Researcher: The target is the B9 protein family domain-containing protein from Hexamita inflata.

Target sequence: MNLYLTGQLHSVHNINIDNIKIKQQLKLPEGWVLKSGTEQVESQYCQTQDSNEGYILQIPYEYELETGTIKEWPTFTIQLYQKAKKEDILLAQCSYFIPYGDGKSVSKQHLNNDKGYSYGFVNVDNWVFKNNFDQLVEYVKRSDSKQIQKQEDKKEASESK

Starting minibinder: MSENDEEYVRVYPTEDPDGRPFISVLLIEKDPSGKPRLLMGALLRGDEITYYPNPEVPPRPNARERLDRAARELARELAR

Folding the sequences together gives this model.
């Protein structure tokens, strides 16, 4: 089975702390191969929250995965940090399974601190495509460059010989 | 060339925690190893767009225009 997973860590909510960062780690069980993408992504530091939108991060990720088994399913671990002088302070975290079904999935991922208490949540967008990557790639690339890419392709073609 | 990074726009129809829909738009740069980095984000709610630049990267001159165009194009498609 081939799986394409893309998405974003969109925003953090229900906390009131300056200068935060989010990290996400993809954890692959045995029999899963990462064909493309980086297992860990992290945000920029977000110094202040928008009063209506929370801490806007919009950290993108995309993974191409391959597996011969579905005995175990991959997870994301999400970690919330606060900036500090020597080393950032881990405030809260969670783990959750990547979405199983095809298509778009919007979720709240509730974080817990080291004492097990709820400590904010992350709004996460995921999009899963099993054995059908063309729809996602077409959607992403056409949105990006319908007009500008067309003009530059025309310009380069007219200049190349 | 020294500039072999890929730069593209990604558009997400999504919703806030209360279930209210909006459009999330990202201007993304991939480095040569394929690691993505946000250059600028934006949110389109109704007819208003708000921008959230990444302060850790140099500004791109056309970023707002690209995000605005992509967001409003999807909004029109969704309104059909």
């Amino acid at each position: 089975m081939n799986l394409y997973l893309t998405g974003q860590l969109h925003s953090v909510h229900n906390i009131n702390i300056d200068n935060i960062k989010i990290k996400q780690q993809l954890k692959l069980p045995e029999g899963w191969v990462l064909k493309s993408g980086t297992e860990q992504v992290e945000s920029q530091y977000c110094q202040t929250q928008d009063s209506n939108e929370g801490y806007i991060l919009q950290i993108p990720y995309e993974y191409e995965l391959e597996t011969g088994t579905i005995k175990e399913w991959p997870t994301f671990t999400i970690q919330l940090y606060q900036k500090a002088k020597k080393e950032d302070i881990l405030l809260a975290q969670c783990s959750y399974f990547i979405p199983y079904g095809d298509g778009k999935s919007v979720s709240k991922q509730h974080l817990n601190n080291d004492k097990g208490y709820s400590y904010g949540f992350v709004n996460v967008d995921n999009w899963v495509f099993k054995n059908n990557f063309d729809q996602l790639v077409e959607y992403v690339k056409r949105s990006d460059s319908k007009q500008i890419q067309k003009q530059e392709d025309k310009k380069e073609a007219s200049e190349s010989k | 060339m020294s500039e072999n990074d890929e730069e593209y726009v990604r558009v997400y129809p999504t919703e806030d925690p209360d279930g209210r829909p909006f459009i999330s738009v990202l201007l993304i740069e991939k480095d040569p190893s394929g690691k993505p980095r946000l250059l600028m984000g934006a949110l389109l709610r109704g007819d208003e767009i708000t921008y959230y630049p990444n302060p850790e990267v140099p500004p791109r001159p056309n970023a707002r225009e690209r995000l605005d165009r992509a967001a409003r194009e999807l909004a029109r498609e969704l309104a059909r």

All structures and binding outcomes here are computed predictions, not laboratory measurements.

What does the binder mutation I28W do in the first trial?

Modeller: It makes the modelled interaction much weaker. I28, on the binder's second strand, rests against the target's P60, and with tryptophan there is no reliable pose. The large indole ring probably does not fit where the compact isoleucine does.

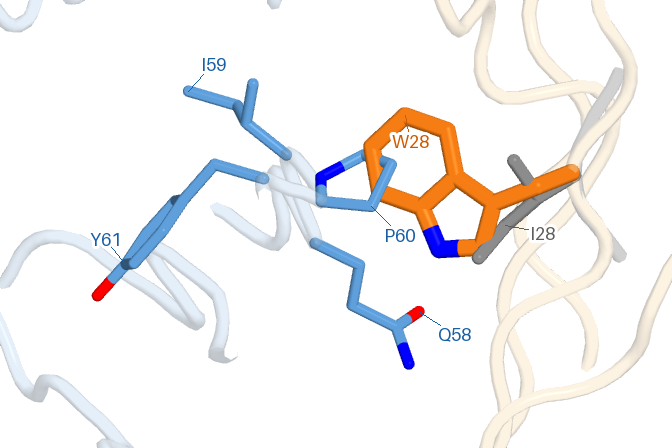
I28W near target Q58, P60 and Y61, with the old side chain gray, the new one orange and target residues blue. Here and below, any dashes link polar atoms that lie close in one sampled model; only those that persist from model to model count as bonds in the text.

Researcher: What about Y12A, on the binder's first strand?

Modeller: The modelled interaction weakens sharply. Tyrosine lies against the target's G7, Q8 and W127 and hydrogen bonds to the G7 backbone. Alanine has neither the ring nor the hydroxyl, and the binder's placement becomes uncertain.

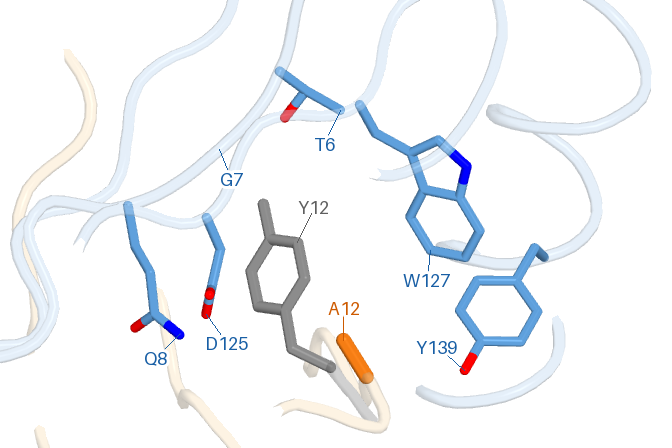
Y12A with target G7, Q8 and W127.

Researcher: And Y12T?

Modeller: Again the modelled interaction is far weaker, with no dependable pose. Threonine offers a hydroxyl, but presumably holds it too close to the binder's backbone to replace tyrosine's bond to target G7.

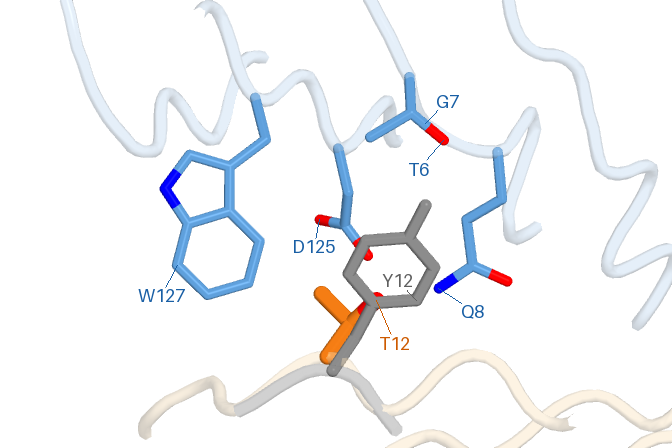
Y12T beside target G7, Q8 and W127.

Researcher: How does K35R fare on the third strand?

Modeller: The modelled interaction stays about the same. Lysine leans on the target's T38, while arginine only grazes T38 and Q40, and the salt bridge from binder K30 to target E62 disappears. Either long, positive side chain seems acceptable here. The baseline is still the starting design.

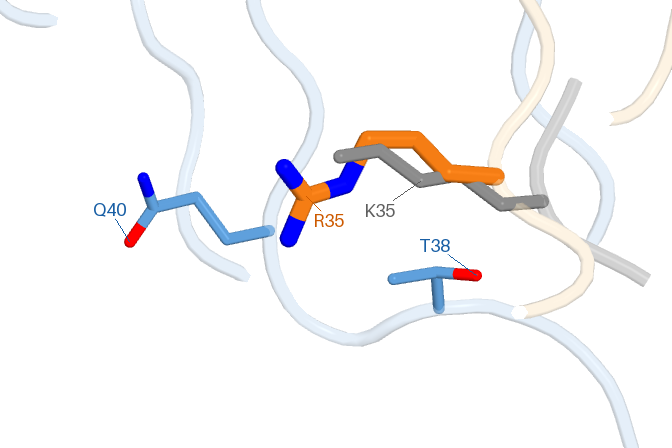
K35R near target T38 and Q40.

Researcher: What happens with E6V on the first strand?

Modeller: A much weaker modelled interaction results. Neither glutamate nor valine keeps a steady contact with the target, so direct contacts don't explain the loss, though the binder does change position.

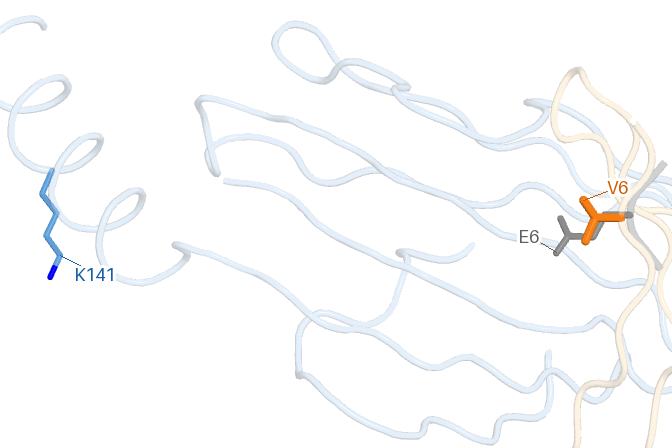
E6V shown with target K141.

Researcher: And L43Q, on the third strand?

Modeller: This trial also weakens the modelled interaction greatly. Leucine nestles against the target's E53 and I56, whereas glutamine leaves the pose unresolved. A polar amide is probably a poor substitute for a hydrophobic side chain next to I56.

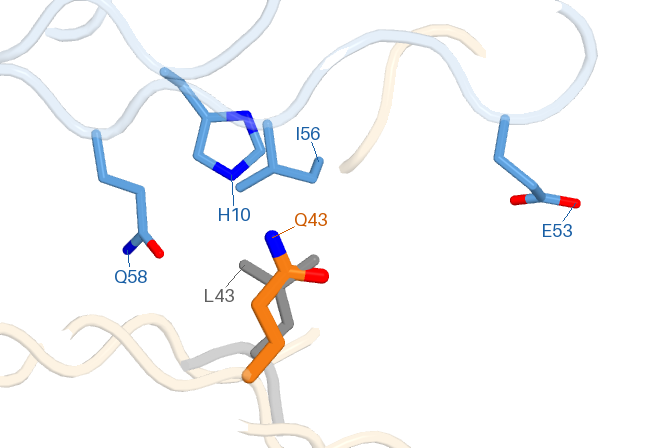
L43Q among target H10, E53, I56 and Q58.

Researcher: Back at binder position 12, what does Y12S give?

Modeller: The modelled interaction gets far weaker, and no trustworthy pose emerges. Serine, like alanine and threonine, is too short to cover the target's G7, Q8 and W127. Together these variants suggest that tyrosine's reach and ring matter, and that a hydroxyl alone is insufficient.

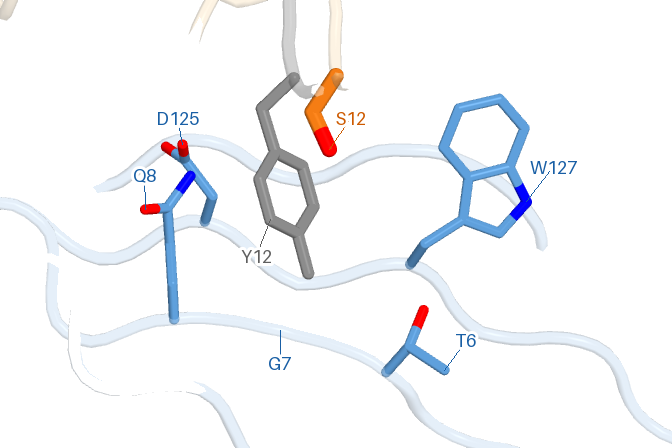
Y12S with target G7, Q8 and W127.

Researcher: What about D16N, at the end of the first strand?

Modeller: It weakens the modelled interaction by a wide margin. Aspartate only brushes the target's N123, yet with asparagine the binder has no clear placement. The mutation removes a negative charge while keeping the shape, but that faint contact cannot account for the result.

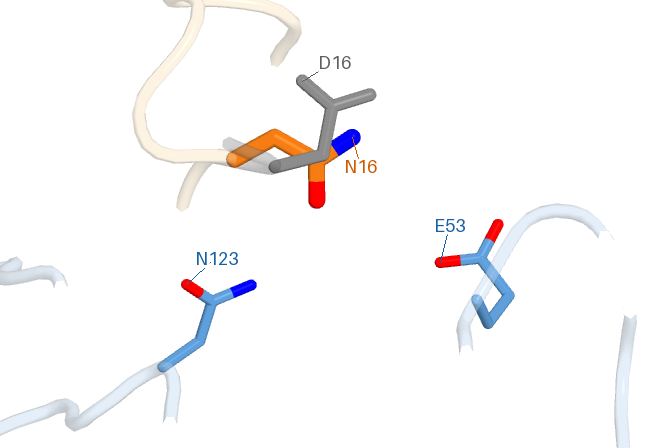
D16N near target E53 and N123.

Researcher: How does D5T, early in the same strand, turn out?

Modeller: The modelled interaction gets stronger. Aspartate has no lasting target contact, but the pose shifts and threonine forms a backbone-to-backbone hydrogen bond with the target's I148. Binder E7 likewise pairs with target K146 and touches I148, while binder E6 bonds to target S145. Binder P17 and L26 lose contact with target F121 and Q8, respectively.

Threonine branches close to the backbone and favors strand geometry more than aspartate does, which may help the two strands pair. D5T enters the baseline.

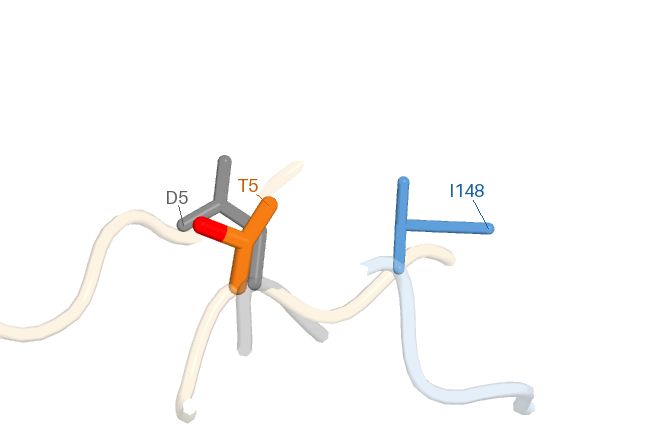
D5T beside target I148, with the old binder laid onto the new pose.

Researcher: With that baseline, what does Y52W do on the fourth strand?

Modeller: It leaves the modelled interaction weaker. Tyrosine contacts the target's D50 and I56 and hydrogen bonds to D50. Tryptophan keeps both neighbors and adds E53, but loses the bond. That loss or the extra bulk may be responsible, so the baseline keeps tyrosine.

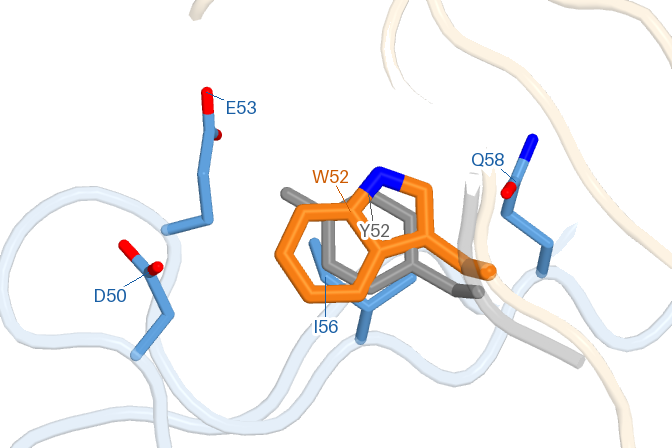
Y52W with target D50, E53 and I56.

Researcher: And P36L, on the third strand?

Modeller: Here the modelled interaction strengthens. In the baseline, proline only skims the target's T38, V41 and P60. Leucine settles against P60, Y61 and E62, suggesting that its longer hydrophobic side chain fills the space better. Elsewhere, the backbones of binder E15 and P17 gain hydrogen bonds to target N123 and K108, respectively, while binder Y12 loses contact with target V140. P36L joins D5T in the baseline.

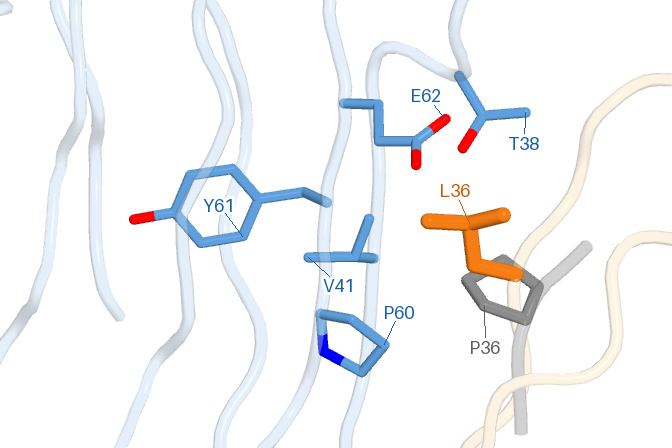
P36L among target T38, V41, P60, Y61 and E62.

Researcher: What comes of L26Q on the second strand?

Modeller: A stronger modelled interaction. Leucine sits against the target's Q58 and P60, whereas glutamine hydrogen bonds to Q8 and the backbone of Q58. Unlike at binder position 43, the amide finds partners, which probably makes a polar residue worthwhile.

Binder R10 also gains contact with target T6 and P60, and binder V11 pairs its backbone with target K141, although binder Y12 gives up its bonds to target T6 and G7. L26Q is carried forward too.

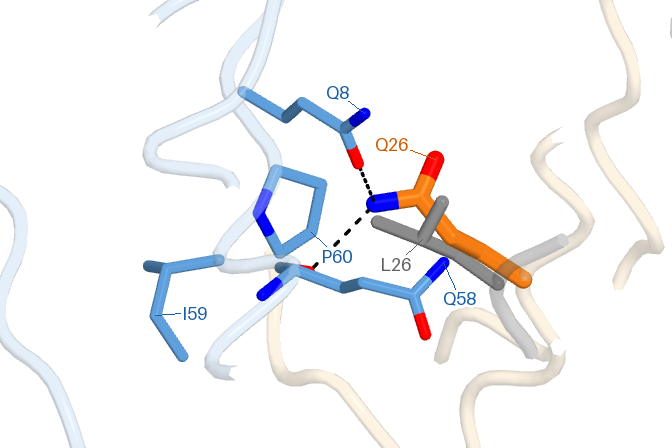
L26Q with target Q8, Q58 and P60.

Researcher: How about A42Y, on the third strand?

Modeller: The modelled interaction becomes much weaker. Both residues hydrogen bond through their backbone to the target's Q58, so the ring adds no contact. Binder Y12 loses its bond to target Q8 and binder V11 its packing against target K141, while binder R10 and Y12 form new bonds to target T6. The added bulk may disturb how the strands sit.

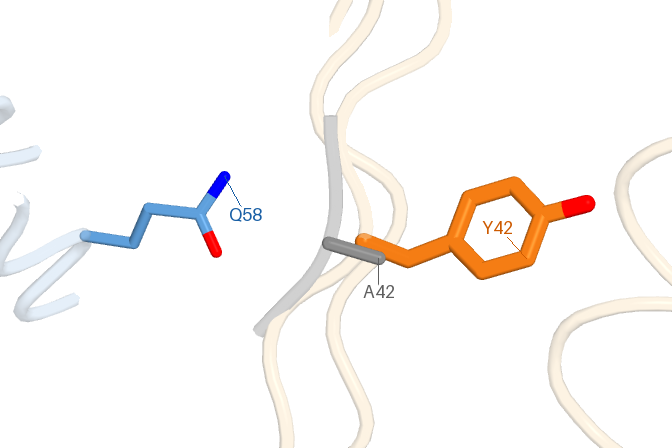
A42Y beside target Q58.

Researcher: What does Y52M do?

Modeller: The modelled interaction is essentially unchanged. In this baseline, tyrosine's only steady partner is the target's I56, and methionine keeps that contact. Binder L38 gains contact with target P60, while binder V25 loses its bond to target Q58 and binder R66 its contact with target K146. A flexible hydrophobic chain seems easier to accommodate than tryptophan, but the baseline retains tyrosine.

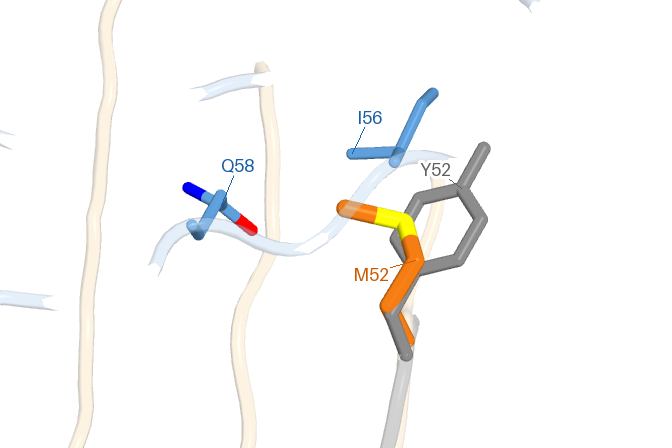
Y52M near target I56 and Q58.

Researcher: And P17Q, in the loop after the first strand?

Modeller: The modelled interaction holds roughly level. Proline rests against the target's K108 and N123, while glutamine makes only glancing contact with those and with H13 and N52. A new salt bridge from binder E77 to target K141 may compensate. The mutation is not kept.

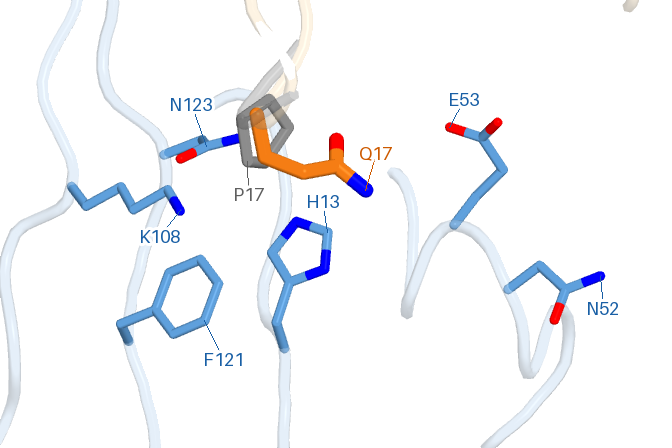
P17Q with target H13, N52, K108 and N123.

Researcher: Which design is best overall?

Modeller: The one carrying D5T, L26Q and P36L. Its modelled interaction is far stronger than the starting design's, and its interface is predicted with confidence.

Final sequence: MSENTEEYVRVYPTEDPDGRPFISVQLIEKDPSGKLRLLMGALLRGDEITYYPNPEVPPRPNARERLDRAARELARELAR

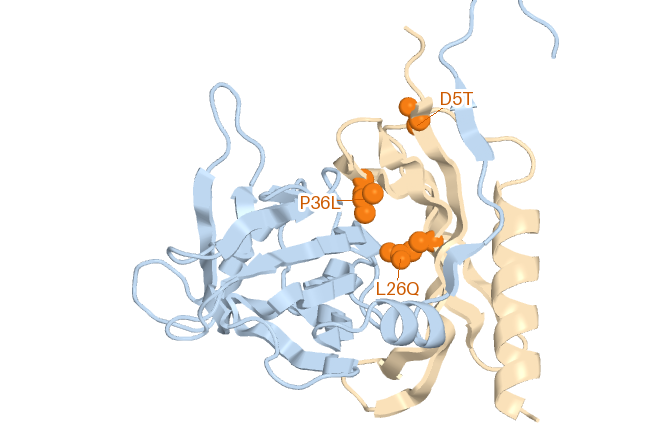
The final complex, with the target pale blue, the binder pale orange and side chains that differ from the start as orange spheres.

Researcher: What does this target want from a binder?

Modeller: The predictions favor a first strand whose backbone pairs with the target's, joining binder T5, E7, V9 and V11 to target I148, K146, S143 and K141, respectively. They also favor tyrosine at binder position 12, spanning target Q8, D125, W127 and V140.

Around target P60, medium-sized hydrophobic side chains do well, with isoleucine at binder position 28 and leucine at 36. Target Q8 and Q58 suit a hydrogen-bonding glutamine at binder position 26. Target I56 suits leucine at binder position 43 and tyrosine or methionine at 52. Salt bridges also appear, including binder R10 with target E62, binder R45 with target E53, and binder R66 and R69 with target D144, though no trial mutates these arginines.

On the binder, the predictions argue against small residues at 12, tryptophan at 28 or 52, tyrosine at 42 and glutamine at 43. They also favor keeping the acidic E6 and D16, even though neither has a firm target contact at the start.